Interviewer: The surface our antibody Fv covers is a patch of helices and loops, rich in charged side chains, on a bacterial HTH cro/C1-type domain-containing protein.

The target is: MGVKDAVTARFADICRQRKMKYNELAVRAGVTPSTVYSMMDPARRDVSITTIKILCDGLDMSLAEFFSGPEFGHLEQEIQ

The starting Fv is: VH: QVQLVQSGAEVKKPGASVKVSCKAFGYTLIHSRVHWVRQAPGQGLEWVGWIRLYSGKTNYAQKFQGRVTMTRDTSISTAYMELSRLRSDDTAVYYCAREDALILTFDIWGQGTMVTVSS VL: DIQMTQSPSSVSASVGDRVTIACRASESVFSSLNWYQQRPGKAPQLLIYAADDLESGVPSRFSGSGSGTDFTLTINSLQPEDFATYYCQQTFTKRWTFGGGTKLEIK

Backbone model:
Amino acid sequence: MGVKDAVTARFADICRQRKMKYNELAVRAGVTPSTVYSMMDPARRDVSITTIKILCDGLDMSLAEFFSGPEFGHLEQEIQ
Amino acid sequence: QVQLVQSGAEVKKPGASVKVSCKAFGYTLIHSRVHWVRQAPGQGLEWVGWIRLYSGKTNYAQKFQGRVTMTRDTSISTAYMELSRLRSDDTAVYYCAREDALILTFDIWGQGTMVTVSS
Amino acid sequence: DIQMTQSPSSVSASVGDRVTIACRASESVFSSLNWYQQRPGKAPQLLIYAADDLESGVPSRFSGSGSGTDFTLTINSLQPEDFATYYCQQTFTKRWTFGGGTKLEIK
Repeated sequence: MGVKDAVTARFADICRQRKMKYNELAVRAGVTPSTVYSMMDPARRDVSITTIKILCDGLDMSLAEFFSGPEFGHLEQEIQ
Repeated sequence: QVQLVQSGAEVKKPGASVKVSCKAFGYTLIHSRVHWVRQAPGQGLEWVGWIRLYSGKTNYAQKFQGRVTMTRDTSISTAYMELSRLRSDDTAVYYCAREDALILTFDIWGQGTMVTVSS
Repeated sequence: DIQMTQSPSSVSASVGDRVTIACRASESVFSSLNWYQQRPGKAPQLLIYAADDLESGVPSRFSGSGSGTDFTLTINSLQPEDFATYYCQQTFTKRWTFGGGTKLEIK
């Protein structure tokens, strides 16, 4: 699994457990819904650390807690 | 055997300050937010604020801005809440509570610290 | 800050009754709402998170419902240990707030 897929999986799992729709996450984070949907799009292979931080602010979650998820335990090297 | 243990009861005069401690046992508190919630006798729960232990960042309820200071000592896994310029309506039990950051709940509560403000 | 209003402030009921407790937010909190039980002299305990998810170990006679601004806690077949005070709490904003509480008393 690459890092972008792990990031989207982590956001999806947190939102699922909280019953938080992506529109709610957008409101919390102060961004448009299209920003959240674009980040979650599997065709998008990259995401900025700033975007991750903005969305974590919407989750009321630190980056440390976000990246402690099991999704990040089996990442492949990005440059082969 | 995860628990939060608070300092003992305090009696203070109006105008004084009180500092309550909350020590974590059975886990590492580094990434958690610790919240403070108070309850006046016969009254409801009132959120005071939180501190994020590893960074020391805080967020206080508007009512307590300027009177409350939350600090921590990560070397002993302890959070503190100090309330200044005490008045009689600050008489309450003060709880600390650990946040479950995944689902945004209070999953572990301290036993409470009674603070009595009287002349 | 979002204000949370609980109703009723107290309710009298008998063992075996069904009780509902309402919580209303001053603006939408989506499903970011928790319920706590507090017995006299004890710290509160989590019952329900995310409006309708039961915390581990909570009896199935407790249920939550609602979203947006209007939420309900329901206790089916009231038991003697259920006589306590119940609080809702929103976690949608950075400044979490509690409802005023509902005291459930034995009739």

Designer: Every structure and binding effect here is a computed prediction, with no laboratory measurement behind it. Binder residues carry VH or VL and are numbered sequentially along each chain; unlabelled residues are the target's.

Interviewer: VL A50 rests against R18, and VL D52 forms a salt bridge with K19. Would A to Q at VL position 50, with D to E at VL position 52, improve the binder?

Designer: Probably not; it looks far worse. No reliable bound arrangement emerges. Both side chains grow, so crowding is possible.

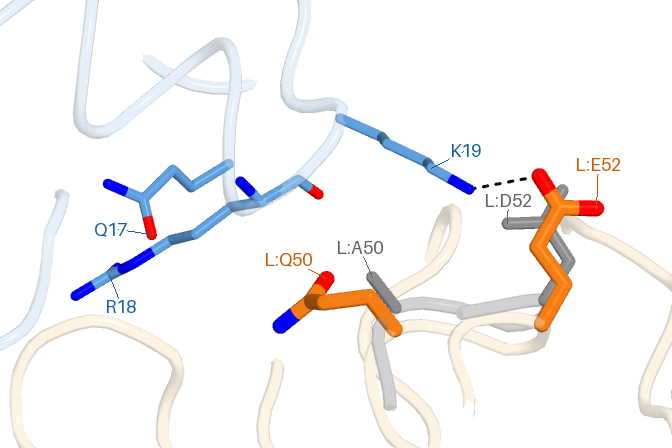
VL A50Q and D52E near Q17, R18 and K19, with old side chains gray, new ones orange and target residues blue. The close-ups each come from a single predicted structure, whose polar contacts are dashed; the text counts only contacts that most of the models share.

Interviewer: The next mutant has A to I at VH position 101, D to L at VL position 53 and F to I at VL position 92. The original residues contact R18 and E65, K19, and E24 and R28, respectively. Is binding lost?

Designer: Yes, predicted binding declines sharply, and the Fv cannot be placed with confidence. Removing a salt bridge to K19 may contribute, but the changes are confounded.

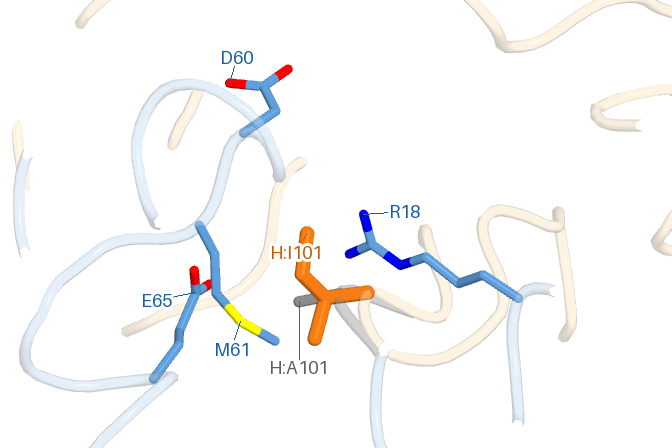
VH A101I with R18, D60, M61 and E65.

Interviewer: VH L104 lies against R18. Is L to W there favourable, alongside D to W at VL position 52 and F to S at VL position 92?

Designer: No, it is predicted to be strongly unfavourable, with no trustworthy complex. Added bulk or lost contacts with K19, E24 and R28 could be responsible.

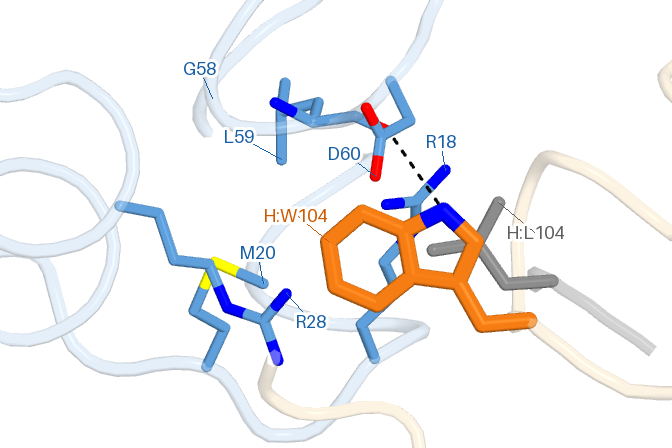
VH L104W amid R18, M20, R28 and L59.

Interviewer: VL F92 sits against E24 and R28. Is F to Y at that position a help, a hindrance or neither?

Designer: A predicted help, so this becomes the current lead. VL Y92 keeps the R28 packing and adds a backbone hydrogen bond to it. VH R52 gains a salt bridge with E65 and VL S31 meets K19, while VL S32 and VL T91 lose hydrogen bonds. The benefit may come from the interface resettling.

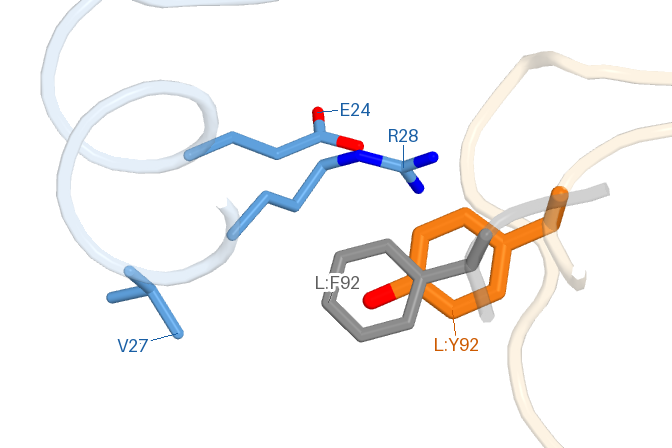
VL F92Y beside E24, V27 and R28.

Interviewer: VH A101 touches E65 and hydrogen-bonds to R18 through its backbone. After A to L there, does binding go down?

Designer: Yes, modelled binding falls steeply. Leucine keeps both contacts and reaches M61, but VL A50 loses a backbone hydrogen bond to K19. Perhaps the bulk displaces the neighbouring loop.

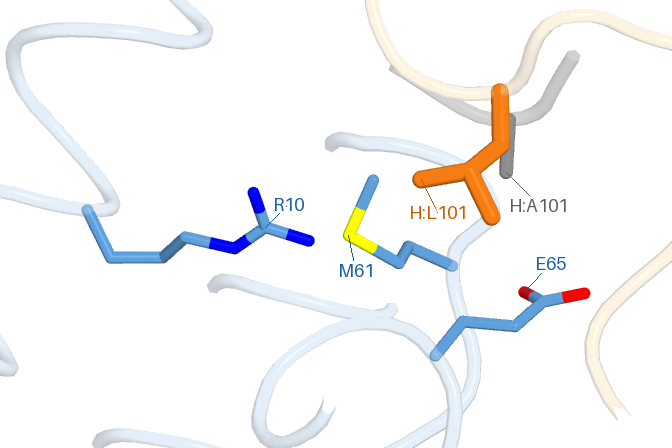
VH A101L near R10, M61 and E65.

Interviewer: VL K94 only grazes D60 in the current lead. Would K to Y at that position be better?

Designer: Probably not; it looks worse. Tyrosine leans on D60, but a neutral ring may suit that acidic neighbour less than a positive charge does.

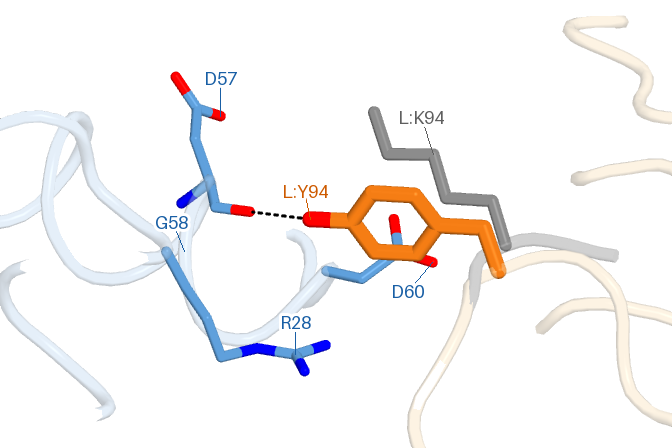
VL K94Y with R28, D57, G58 and D60.

Interviewer: VH R33 forms a salt bridge with D60. Is binding lost with R to W there?

Designer: Yes, computed binding drops heavily, leaving no dependable pose. Tryptophan cannot supply the charge pairing, which likely matters.

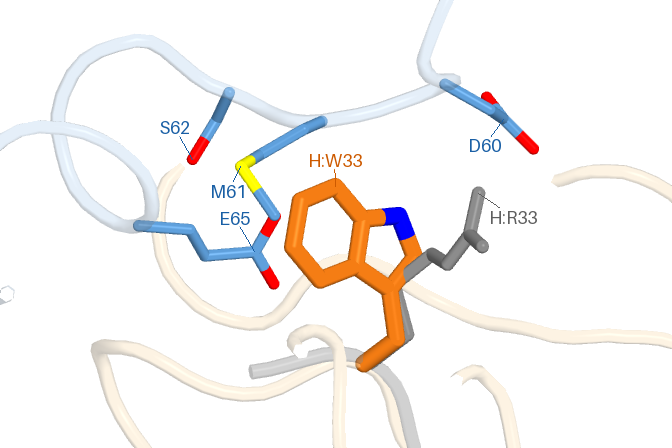
VH R33W laid onto the earlier design's pose, near D60, M61, S62 and E65.

Interviewer: Is R to Y at VH position 33 a favourable replacement for that D60 partner?

Designer: No, it also looks very unfavourable, and its placement is uncertain. A hydroxyl apparently cannot stand in for the charge.

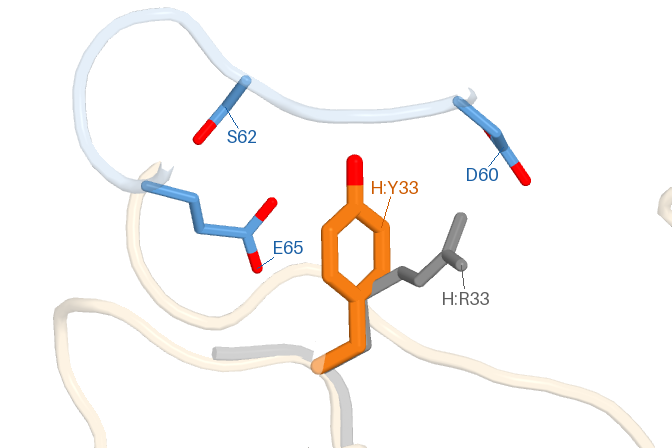
VH R33Y laid onto the earlier design's pose, near D60, S62 and E65.

Interviewer: Framework residue VL Y49 brushes Q17, and VL D53 pairs with K19. What is your verdict on Y to L at VL position 49 with D to K at VL position 53?

Designer: A large predicted hindrance. The leucine makes no lasting contact. The lysine hydrogen-bonds to the Q17 backbone and lies against K19, which loses contacts with VL S31 and VL A50. I suspect the charge reversal, though it isn't isolated.

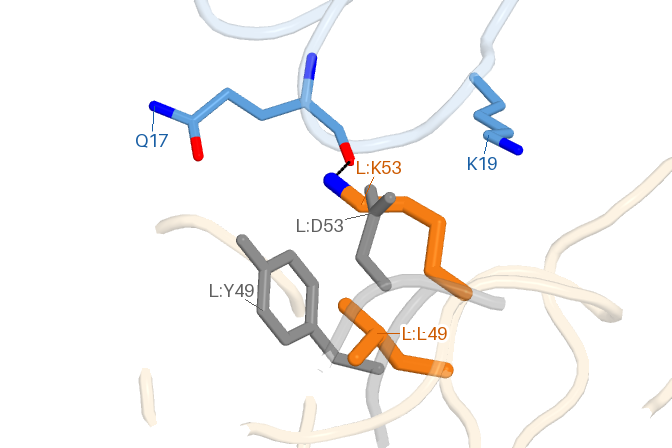
VL D53K and Y49L beside Q17 and K19.

Interviewer: VL F30 rests on E24. Does binding fall after F to Y there?

Designer: No, it is expected to stay about level. Tyrosine rests on E24 too, its hydroxyl seemingly adding little. The change is not kept.

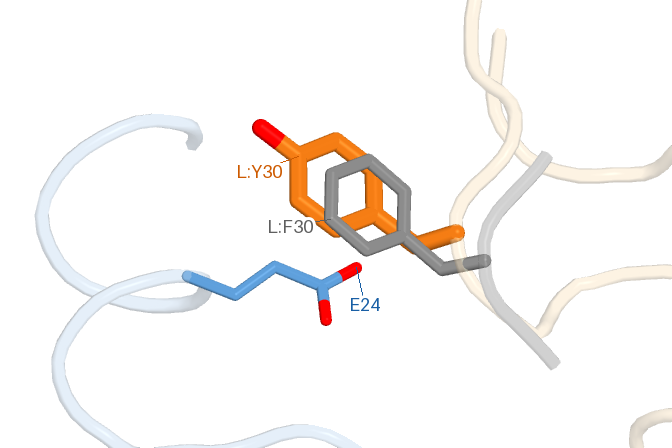
VL F30Y next to E24.

Interviewer: VL S31 touches K19. Would S to A there improve things?

Designer: Probably not; it looks unchanged, and serine stays. Alanine also touches K19, suggesting the hydroxyl is dispensable.

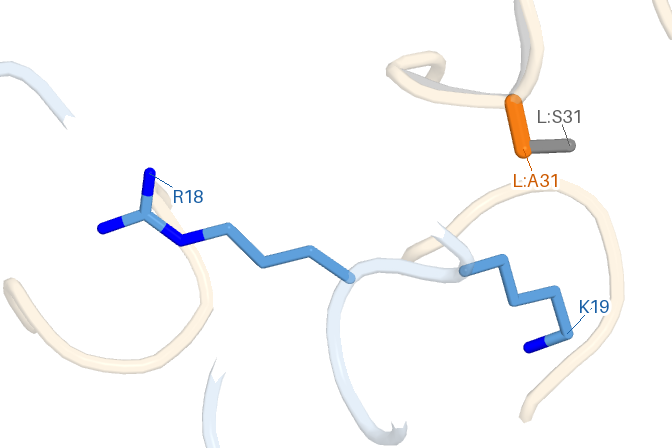
VL S31A near R18 and K19.

Interviewer: VH L102 lies against I14 and Q17, with a backbone hydrogen bond to R18. Is binding lost with L to V there?

Designer: No, predicted binding improves, making this the current lead. Valine keeps the Q17 and R18 interactions but loses I14, so the contacts don't explain the gain.

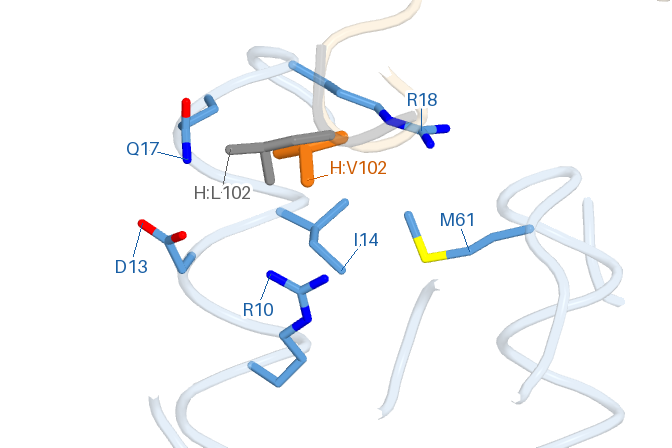
VH L102V among I14, Q17, R18 and their neighbours.

Interviewer: Is R to K at VH position 33, the D60 partner, favourable together with S to H at VL position 31, which touches K19?

Designer: Yes, favourable in the predictions, and both changes join the current lead. Lysine preserves the salt bridge and histidine still meets K19. VH V102 loses Q17, while VH E99 is no longer close to E65. Reduced repulsion might help, but neither change earns sole credit.

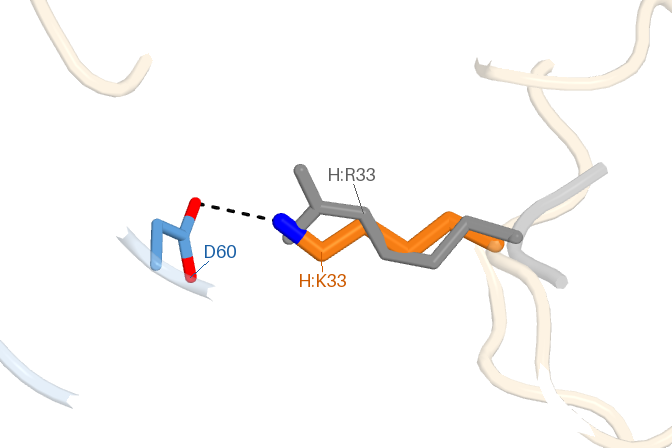
VH R33K beside D60.

Interviewer: VH S32 skims E65, and VH A101 contacts R18 and E65. Do S to R at VH position 32 and A to M at VH position 101 help or hinder?

Designer: They hinder modelled binding greatly. Arginine finds no stable partner, while methionine keeps alanine's contacts and adds M61. Despite gains elsewhere, this resembles the leucine mutant, again suggesting too much bulk.

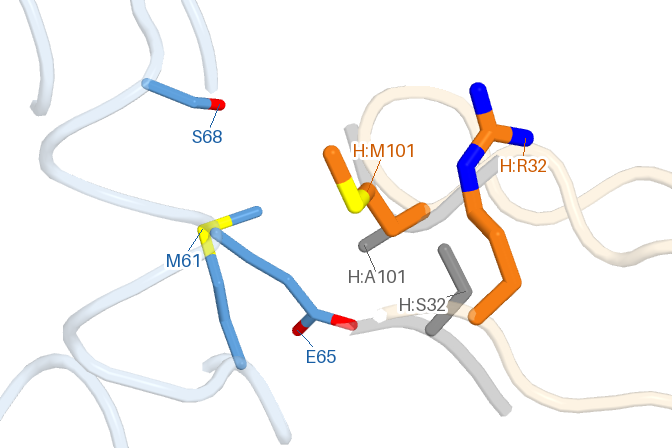
VH A101M and S32R near M61, E65 and S68.

Interviewer: VH H31 rests on A64, and VH R52 pairs with E65. After H to E at VH position 31 and R to Y at VH position 52, does binding go down?

Designer: Yes, predicted binding goes down. Glutamate still meets A64, and tyrosine packs against E65 and hydrogen-bonds to it. But the salt bridge disappears and VH E99 approaches E65 again, so the charge balance probably suffers.

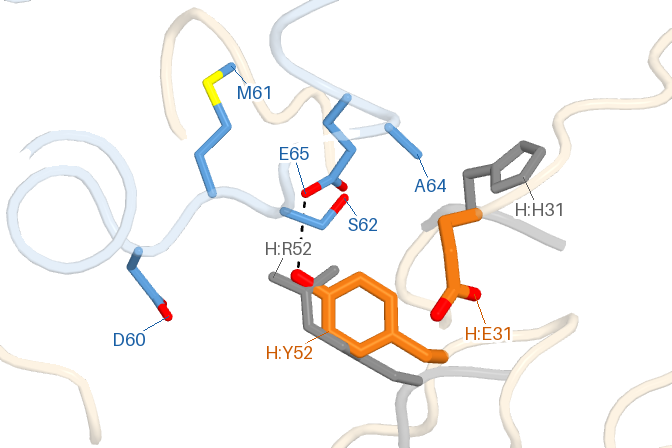
VH R52Y and H31E near D60, A64 and E65.

Interviewer: VH A101 still contacts R18 and E65, VH I103 touches Q17, and VL F30 now has no persistent contact. Would A to P at VH position 101, I to T at VH position 103 and F to S at VL position 30 be better?

Designer: Probably, yes, and all three enter the current lead. Proline retains alanine's contacts, threonine only grazes Q17, and serine stays unengaged. VH V102 now meets I14 and Q17, while VL Y92 loses its R28 packing. Compact proline may stiffen the loop, though its contribution isn't separable.

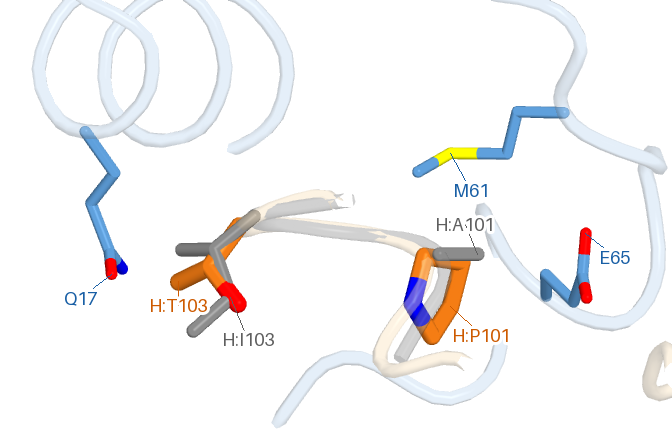
VH A101P and I103T with Q17, M61 and E65.

Interviewer: VH S32 hardly reaches E65. Is S to K there favourable?

Designer: It looks neutral and isn't kept. VH R52 gains a hydrogen bond to the D60 backbone, but the lysine only skims E65, perhaps too loosely for its charge to count.

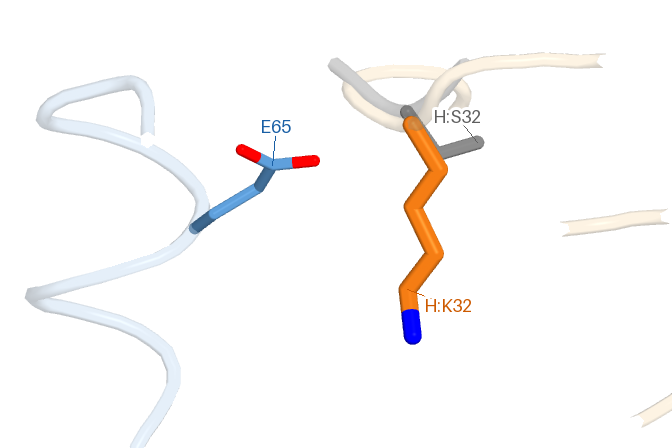
VH S32K near E65.

Interviewer: VH P101 contacts R18 and E65, and VH L104 lies against R18. What is your verdict on P to K at VH position 101 with L to W at VH position 104?

Designer: A major predicted hindrance. Lysine adds a salt bridge and hydrogen bond with D60, and tryptophan spreads onto M20, R28 and L59. However, VH E99 nears the like-charged D60. Crowding and repulsion may outweigh the added contacts.

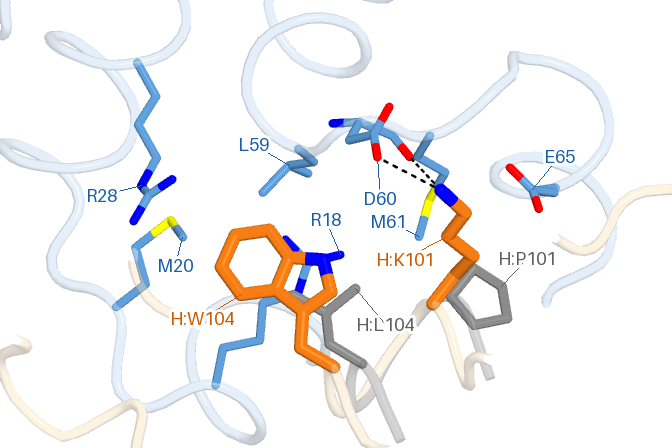
VH P101K and L104W among R18, M20, R28, L59, D60 and E65.

Interviewer: Which design is best overall?

Designer: The mutant that introduces proline, predicted to bind far better than the start. It carries K33, P101, V102 and T103 in VH, and S30, H31 and Y92 in VL.

Its sequence is: VH: QVQLVQSGAEVKKPGASVKVSCKAFGYTLIHSKVHWVRQAPGQGLEWVGWIRLYSGKTNYAQKFQGRVTMTRDTSISTAYMELSRLRSDDTAVYYCAREDPVTLTFDIWGQGTMVTVSS VL: DIQMTQSPSSVSASVGDRVTIACRASESVSHSLNWYQQRPGKAPQLLIYAADDLESGVPSRFSGSGSGTDFTLTINSLQPEDFATYYCQQTYTKRWTFGGGTKLEIK

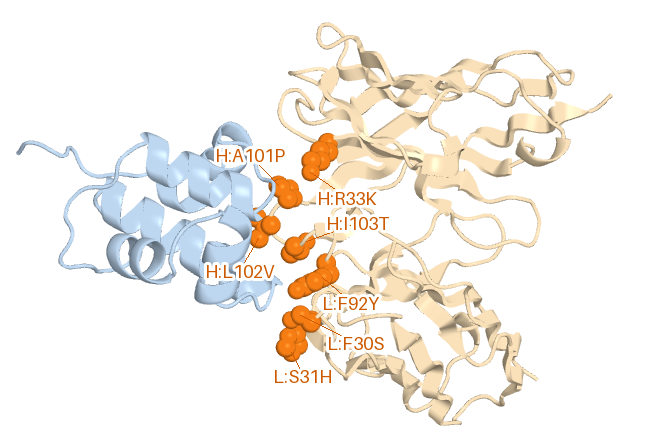
The final complex, with the target pale blue, the binder pale orange and side chains that differ from the start as orange spheres.

Interviewer: What does this target want from a binder?

Designer: The predictions favour complementary charges around a compact central loop. Lysine at VH 33 and arginine at VH 52 pair with D60 and E65, while aspartates at VL 52 and VL 53 pair with K19, assisted by VL A50 and VL H31. Proline, valine and leucine at VH 101, 102 and 104 engage R18, the first two through backbone hydrogen bonds. Tyrosine suits VL 92 beside R28, and VH H31 covers A64.

They disfavour aromatic replacements for the positive residues facing D60 and E65. Mutants that remove an acid beside K19 or put tryptophan at VH 104 also fare badly, though always alongside other changes. Large side chains at VH 101 look worth avoiding, even when they touch more of the target.